A methionine on a strand of Immunity protein 7 lay near the middle of the site examined here, with leucines from the neighbouring strands and a helix forming a hydrophobic patch beside it. Charged side chains and loops lined the edges. The binder was a helical miniprotein of 94 residues. All structures and effects on binding were computed rather than measured, and the predictions may be mistaken.

Target sequence: MNEPLSLELKELLTELRLRGWTLIRWGPEHAPQLMAAMFQHPQDCADVFILRSQNQATAYRVPTPDSTGVFNPQAVAYQYHAPPLWTLRAILALPAPTHPQAPFCIQEPAHECFLPEGLARPVLIRPLSPSAS

Starting binder sequence: MFKKIKKLVKKLKSEDDFDILKDIFKEIAEYVKNNDKKEAAKFAYVVAQELADNGFIVAYIIVLLLYPDALDLDDEEKKEAAKELEKAEKKKEQ

This is the structural model for those sequences.
Amino acid sequence: MNEPLSLELKELLTELRLRGWTLIRWGPEHAPQLMAAMFQHPQDCADVFILRSQNQATAYRVPTPDSTGVFNPQAVAYQYHAPPLWTLRAILALPAPTHPQAPFCIQEPAHECFLPEGLARPVLIRPLSPSAS
Amino acid sequence: MFKKIKKLVKKLKSEDDFDILKDIFKEIAEYVKNNDKKEAAKFAYVVAQELADNGFIVAYIIVLLLYPDALDLDDEEKKEAAKELEKAEKKKEQ
């Protein structure tokens, strides 16, 4: 029943890695509190994916002028809130910021864009080996 | 160790069973600490796949994000990873 879903998720997660998204963990490795991924575009904006609890995820594009942070955004150009598969599809299909079809209207972020309270310090997860197939 | 993972996943009723999930993640972290990178990636992949096969999709995603080297395995390595781990466990039991 779940085999086709897990295959597509693996492909989408592989695409995150191939695109060079930074992976982020809050909490200890054996009991992670929250998982996220982000990609900083050269055009002073970033794409963010947050894995929420109970089969919910959030993705958004946030302006990052002057190298501002990507979490707890004040404004977003795009946001999408759905279960993880649909949310990954959406953020990875989002046109690059330079593309004529890229979203450009600024929105107020939904509360799902914000980090929960009480998180430990974040840890960046880097692959130990070079990217190869 | 893989037999223990299978037992833990069978006991897992939902992704809200945090005590069981912590035990699963602890087993992966111990394996990763005690084995080389390729073996650790294979183990993480096999545990992630066991979670997905039992319907725990969020846990599957978490393991692959925690151990992204598992995504670098080629298709043959992915297909054979569980068999290699089972063979290694049987040899240790002897």

The binder's fourth helix lay across that methionine, target M35, and the nearby L9, L13, L23 and L51, while its fifth helix approached target R17. Each variant was made from and compared with the baseline, the best design up to that point. All mutations were in the binder.

The first variant combined A29F, I61E and D72N. A29 had rested against target E29, I61 had sat among target L9, L13, L51 and P84, and D72 had formed a salt bridge with target R17. Incorporating the three was predicted to reduce affinity sharply, and they were dropped. No reliable binding arrangement emerged. Burying a carboxylate among leucines is costly, making I61E a plausible cause, but the lost salt bridge and the added bulk at position 29 could also have contributed.

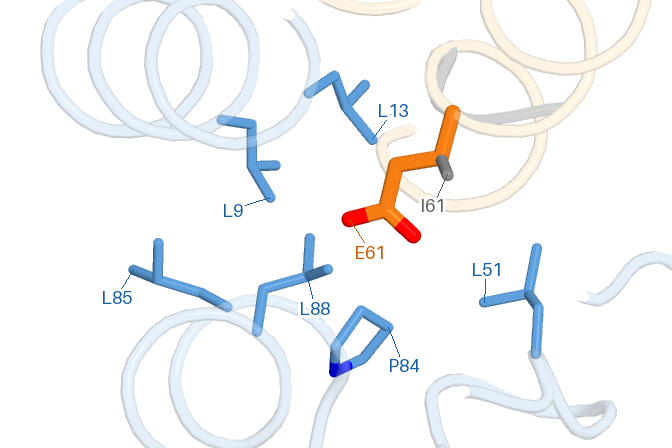
I61E overlaid on the baseline pose near target L9, L13, L51 and P84, with the old side chain in gray, the new one in orange and target residues in blue. Each close-up shows one of several predicted models, with close polar atoms joined by dashes; the text counts only contacts that most of the models share.

K26A, I57T and L64F were introduced together. K26 had grazed target H30, I57 had lightly touched target L5 and L9, and L64 had packed against target L13. Per the model, the set probably left recognition of the target intact, and the baseline was retained. A26 and T57 made only faint contacts, F64 reached target K10 as well as L13, and binder D69 gained a salt bridge with target R17. These positions appeared tolerant, although opposing effects might have cancelled.

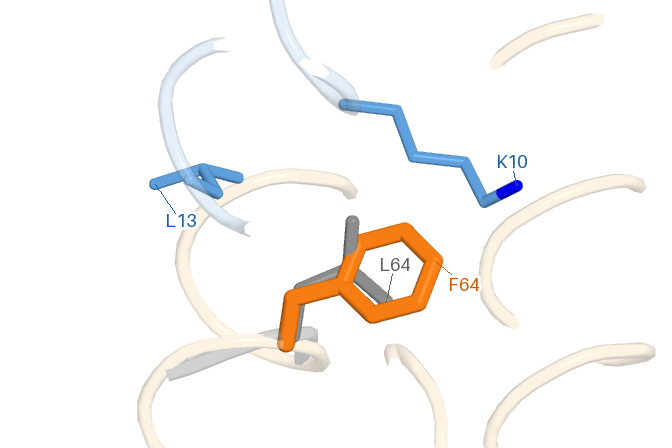
L64F beside target K10 and L13.

Y60F removed the hydroxyl from a tyrosine that had hydrogen-bonded to the backbone of target S6 and leaned on target L9. Under this variant, the computed interaction was strongly disfavoured, and the tyrosine was kept. The complex could no longer be placed with confidence. Since phenylalanine preserves the ring, the result suggested that the hydrogen bond helped to fix the binder against the target helix.

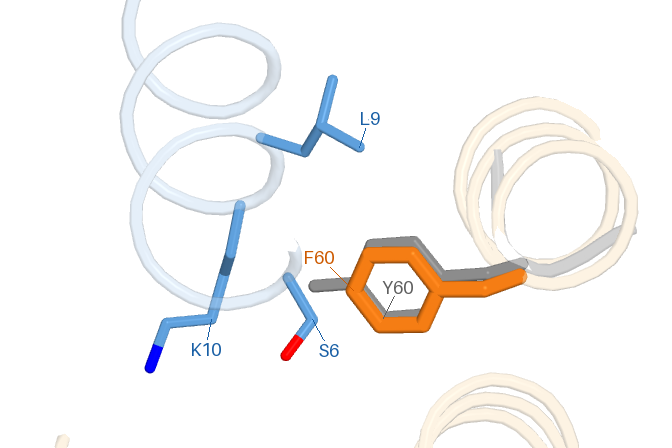
Y60F overlaid on the baseline pose, with target S6, L9 and K10.

L65Y altered a fourth-helix leucine that had been seated on target L23 and M35. Incorporating it lowered predicted affinity greatly, and it was not carried forward. The model found no convincing pose. A rigid ring with a polar tip was probably a poor fit for this closely packed, nonpolar spot on the target's strands.

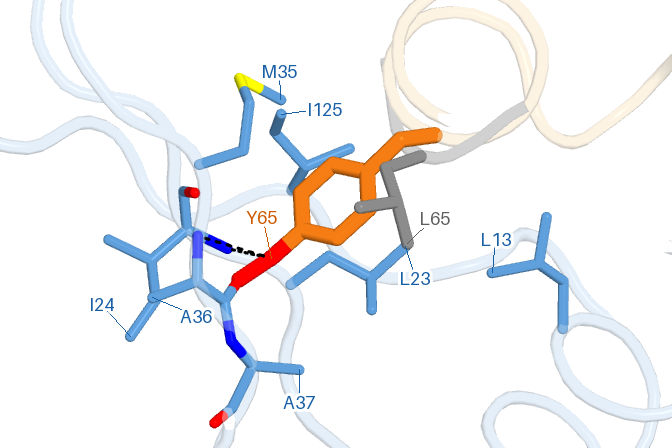
L65Y among target L13, L23, M35, A36 and A37.

The next variant carried Q49L, I61V and D72F. Q49 had only brushed target S6, whereas I61 had occupied the patch around target L9, L13, L51 and P84, and D72 had paired with target R17. Per the model, the combination probably impaired recognition, and it was set aside. Its placement on the target was uncertain. Valine is a carbon short of isoleucine and may have underfilled the patch, and phenylalanine cannot form a salt bridge, but the effects were not separated.

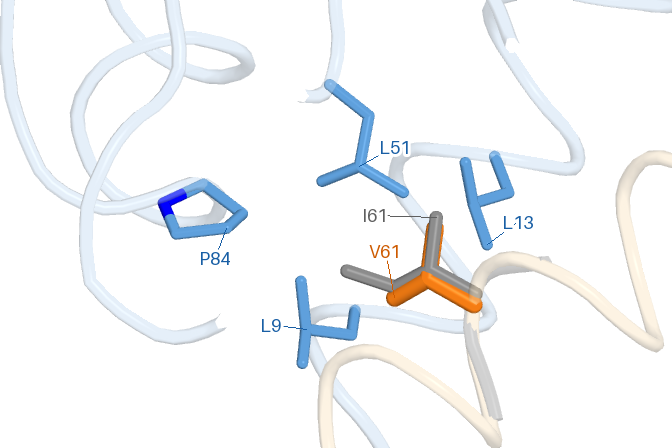
I61V with target L9, L13, L51 and P84.

A52L enlarged a third-helix alanine that had made glancing contact with target S6. Under this variant, the modelled interaction was heavily disfavoured, so alanine remained. No dependable complex was obtained. The faint contact did little to explain so large a loss; there may simply have been no room for leucine, either against the target or within the binder.

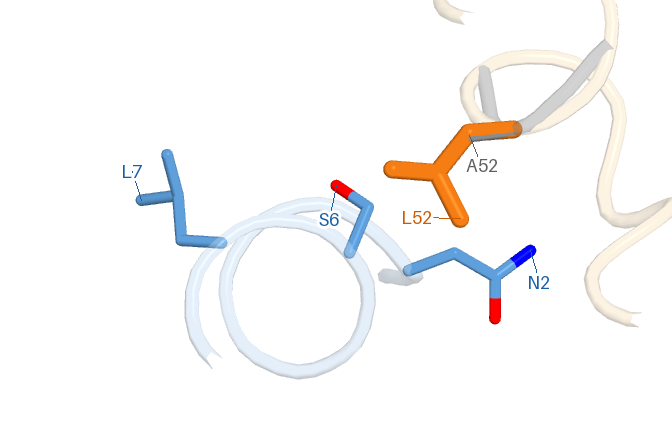
A52L overlaid on the baseline pose, near target N2, S6 and L7.

L65W, L71Y and D72Y placed aromatic rings at three positions. L65 had contacted target L23 and M35, L71 had lain against target L13 and T14, and D72 had bridged to target R17. Incorporating these mutations was predicted to weaken binding severely, and none was adopted. The pose was again unresolved. Tryptophan may have crowded position 65, as tyrosine had seemed to, although the other substitutions could have shared the blame.

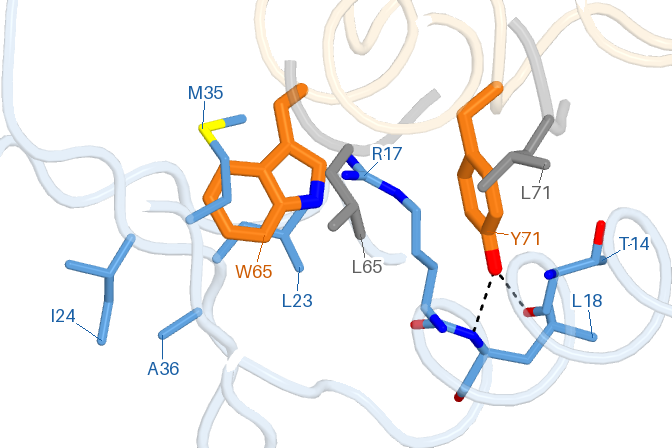
L65W and L71Y with target T14, R17, L23 and M35.

Y60H, I61F and D72P were then combined. They replaced, respectively, the hydrogen-bond donor to the backbone of target S6, the isoleucine among target L9, L13, L51 and P84, and the partner of target R17. Per the model, recognition was probably much impaired, and the baseline stood. No trustworthy arrangement was found. Histidine has a shorter reach than tyrosine, phenylalanine might have overfilled the patch, and proline could have distorted the fifth helix; any of these might have sufficed.

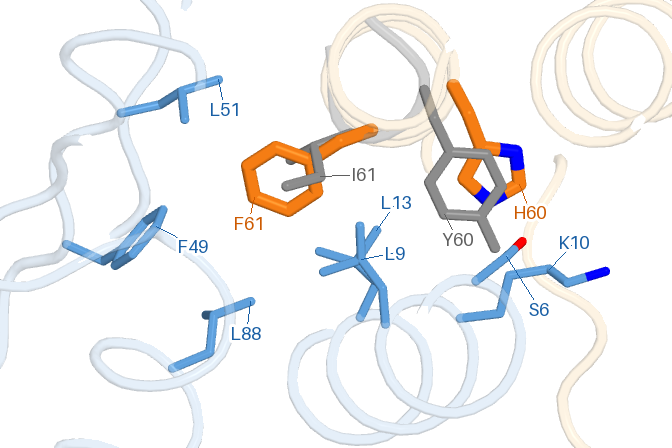
I61F and Y60H near target S6, L9, L13 and L51.

Y67E changed a tyrosine in the loop after the fourth helix, which had both packed against and hydrogen-bonded to target E29. Under this variant, the predicted interaction was markedly disfavoured, and the mutation was discarded. The binder had no well-defined position on the target. The likely reason was that glutamate gave up both the ring and the donor while setting one negative charge against another.

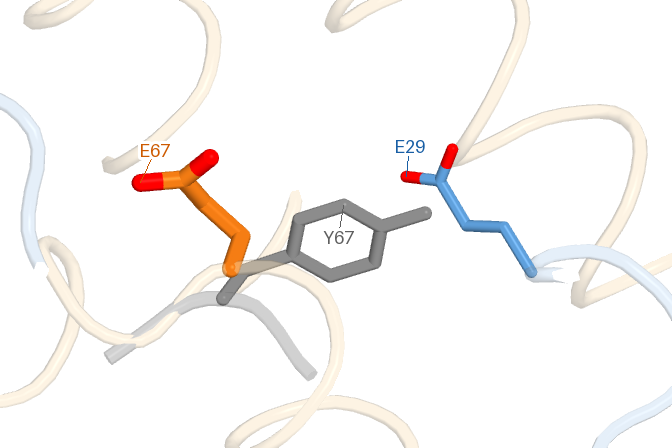
Y67E overlaid on the baseline pose, facing target E29.

D69V replaced a fifth-helix aspartate that had hydrogen-bonded to the backbone of target L128. Incorporating it reduced computed affinity substantially, and aspartate was retained. The model could not settle on a complex. Valine's side chain cannot accept a hydrogen bond, and its branching suits helices poorly, so both the contact and the local fold may have suffered.

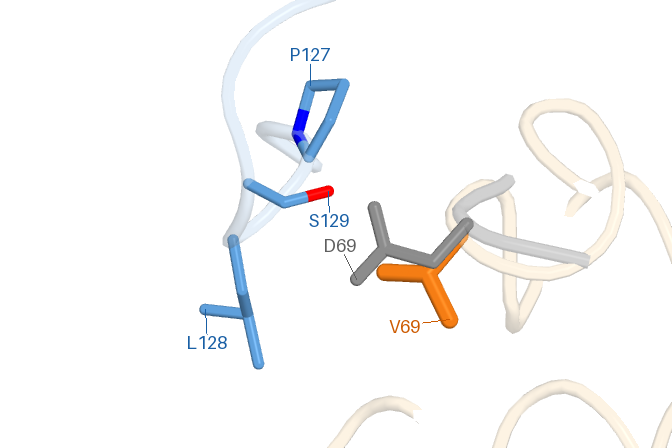
D69V overlaid on the baseline pose, beside target P127, L128 and S129.

K78L substituted a sixth-helix lysine whose positive charge had been close to that of target K10. Per the model, it probably enhanced recognition greatly, and the variant became the baseline. L78 itself hardly touched K10, but binder Y45 now packed on that lysine, and binder D69 formed a salt bridge with target R17. Relief of charge repulsion was the likeliest explanation. The same salt bridge had appeared with K26A, I57T and L64F without a net gain, so it probably did not account for the improvement alone.

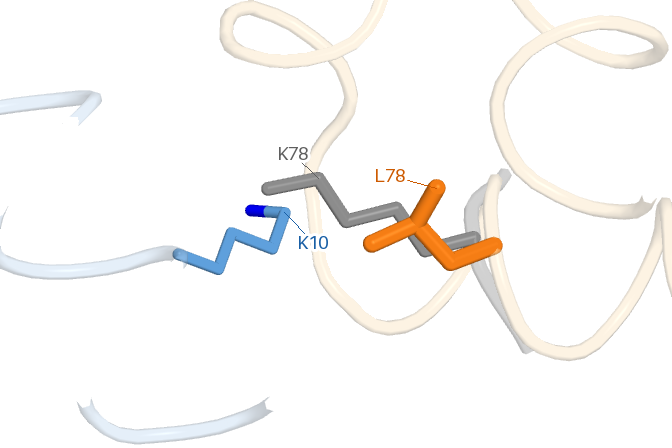
K78L next to target K10.

K22S, V58L and L65M were made together on this baseline. There, K22 had skimmed target H30, V58 had packed on target L51 and Q54, and L65 had rested on target L23 and M35. Under this variant, the computed interaction was favoured, and all three mutations were carried forward. S22 hydrogen-bonded to the backbone of H30, L58 extended its packing to target S53, and M65 additionally reached target A36. Binder E15 lost contact with Q54, and binder I62 with L51. A slender, flexible methionine may have fitted where rings had not, but no single mutation could be credited.

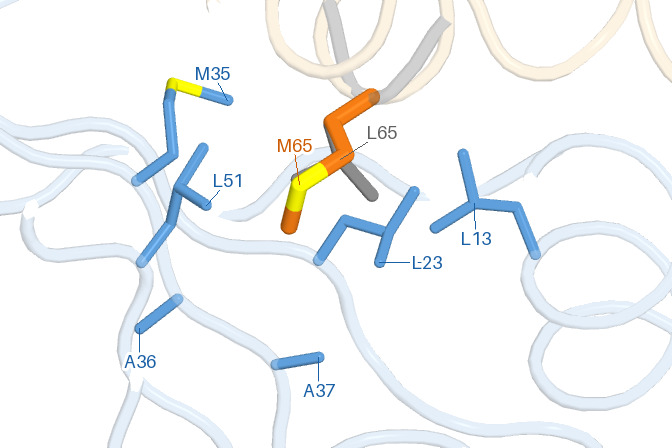
L65M among target L13, L23, M35, A36 and L51.

Y60N shortened the tyrosine that, in the updated baseline, packed on target S6 and hydrogen-bonded to its backbone. Incorporating it was predicted to reduce affinity, and it was rejected. A pose was still obtained, but N60 made only slight contact with target L9, and the hydrogen bond was gone. Taken with the phenylalanine and histidine variants, this suggested that the position needed a donor held at tyrosine's full length.

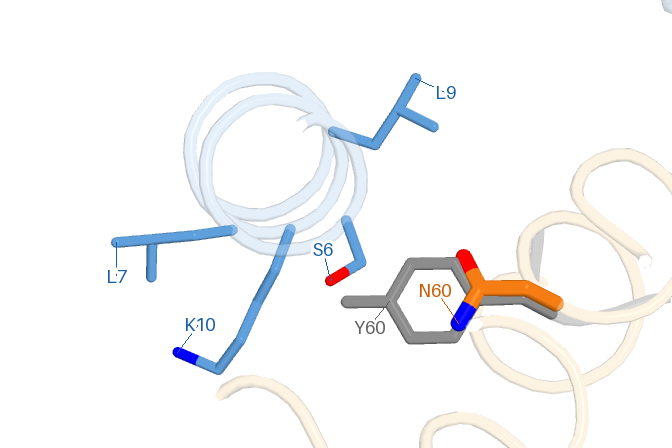
Y60N with target S6, L7, L9 and K10.

I5V trimmed a first-helix residue that had no persistent contact with the target. Per the model, it probably left recognition unchanged, and the baseline was not replaced. V5 likewise stayed clear of the target, consistent with a conservative change away from the interface.

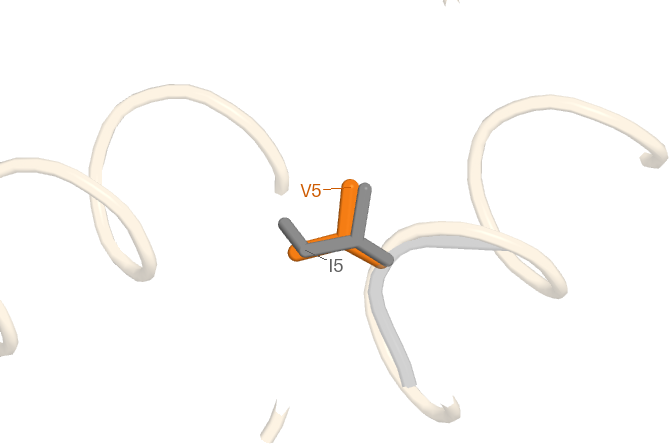
I5V, with no target residue close enough to be drawn.

P68A changed the proline at the start of the fifth helix, which had nestled against target R17, L23 and I125. Under this variant, the modelled interaction was strongly disfavoured, and proline was kept. No credible pose remained. Alanine offers less nonpolar surface and lacks proline's backbone constraint, so the mutation may have loosened both the packing and the adjoining turn.

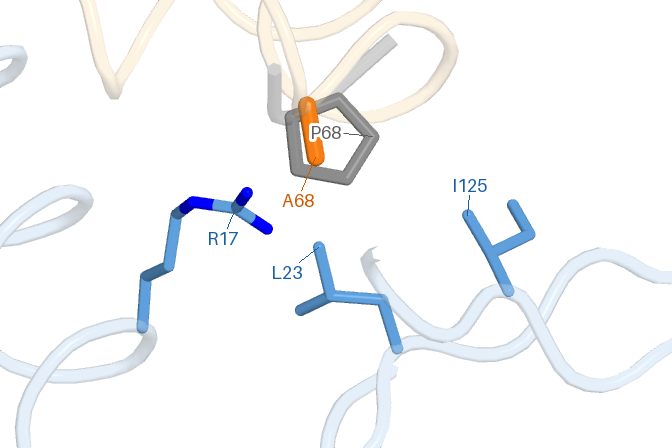
P68A overlaid on the baseline pose, with target R17, L23 and I125.

Y67R put a positive charge in place of the tyrosine that still lay against target E29 and hydrogen-bonded to it. Incorporating it caused a large drop in predicted affinity, and it was not retained. The binding arrangement was indeterminate, even though arginine could in principle pair with glutamate. Since both charges had now fared badly here, the tyrosine's shape and hydroxyl placement seemed to matter more than charge complementarity.

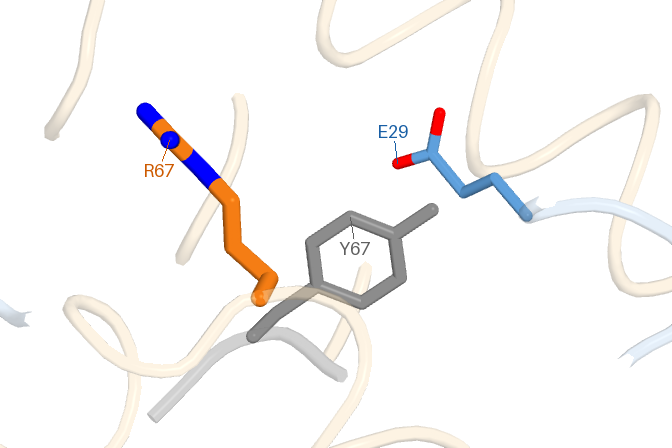
Y67R overlaid on the baseline pose, facing target E29.

K37R exchanged one basic residue for another in the third helix, where lysine had packed on target L128. Per the model, recognition was probably unaffected, and lysine stayed in the baseline. R37 instead hydrogen-bonded to the backbone of target S129. Trading one peripheral contact for another near the target's C-terminus apparently brought no net benefit.

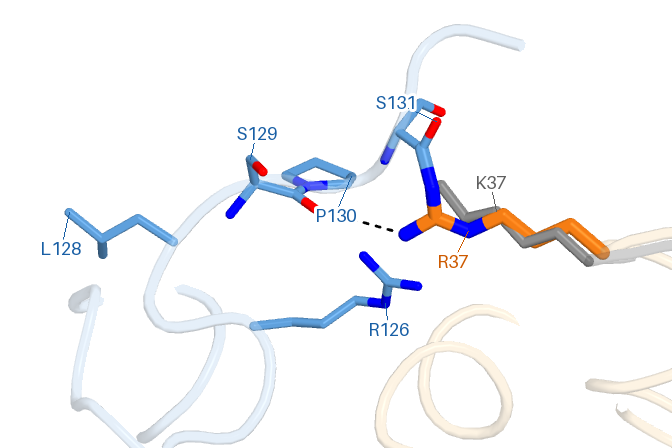
K37R near target R126, L128, S129 and P130.

M65E replaced the methionine packed against target L23, M35 and A36. Under this variant, the computed interaction was severely disfavoured, and methionine was retained. The model gave no reliable complex. Glutamate is similar in length, but its carboxylate would have had to shed water to enter a nonpolar site. Across the variants, position 65 appeared to accept aliphatic chains but neither large rings nor a negative charge.

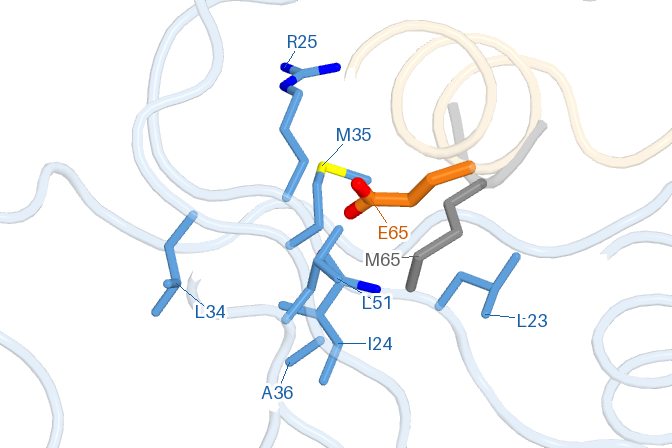
M65E overlaid on the baseline pose, among target L23, R25, M35 and A36.

L85F enlarged a sixth-helix residue that had made no lasting contact with the target. Incorporating it was predicted to boost affinity, and the variant became the baseline. F85 also remained off the interface, but the backbones of binder L71 and L73 gained hydrogen bonds to target K10. The effect was presumably indirect, perhaps through repacking within the binder that shifted the end of the fifth helix and the following loop; the contacts did not establish the mechanism.

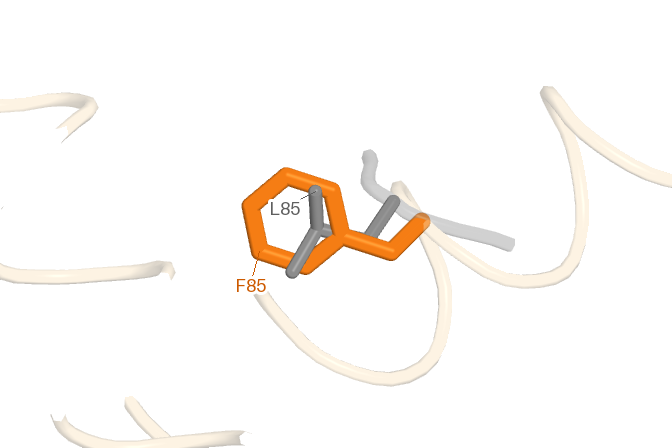
L85F, with no target residue near enough to be drawn.

The best design overall therefore carried K22S, V58L, L65M, K78L and L85F. It was predicted to bind far better than the starting design, and its interface was modelled with confidence.

Final binder sequence: MFKKIKKLVKKLKSEDDFDILSDIFKEIAEYVKNNDKKEAAKFAYVVAQELADNGFILAYIIVLMLYPDALDLDDEELKEAAKEFEKAEKKKEQ

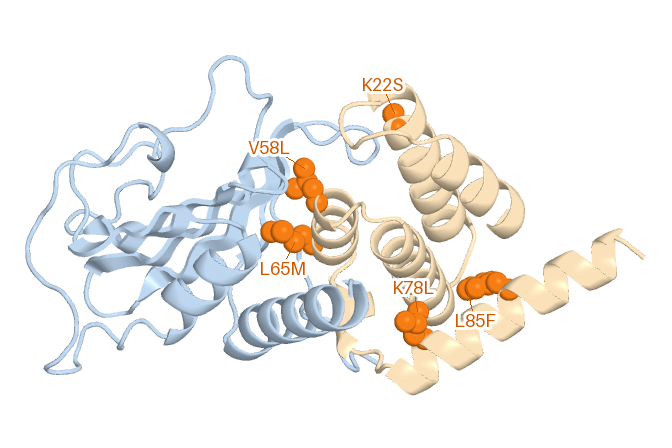
The whole final complex, with the target in pale blue, the binder in pale orange and the side chains that differ from the start as orange spheres.

Overall, the predictions favoured an aliphatic face on the binder's fourth helix, covering target L9, L13, L23, M35 and L51. In the best design, L58, I61, I62, L64, M65 and L66 formed that face, with P68 closing against target L23 and I125. Position 65 suited leucine or methionine, and large rings or glutamate there were best avoided. Isoleucine was the safest choice at position 61, although it was only ever changed alongside other residues.

Around this core, the predictions favoured tyrosine at binder position 60, reaching the backbone of target S6, and at position 67, meeting target E29. They also favoured a small residue at position 52, proline at 68 and aspartate at 69. Binder D69 and D72 both paired with target R17, though the value of D72 was never isolated. Target K10 was best met by an uncharged residue at position 78, with packing from binder Y45 and L64 and hydrogen bonds from the binder's backbone. The changes to avoid, on these predictions, were charge in the hydrophobic patch, added bulk at positions 52 and 65, replacement of either anchoring tyrosine, and a positive side chain facing target K10.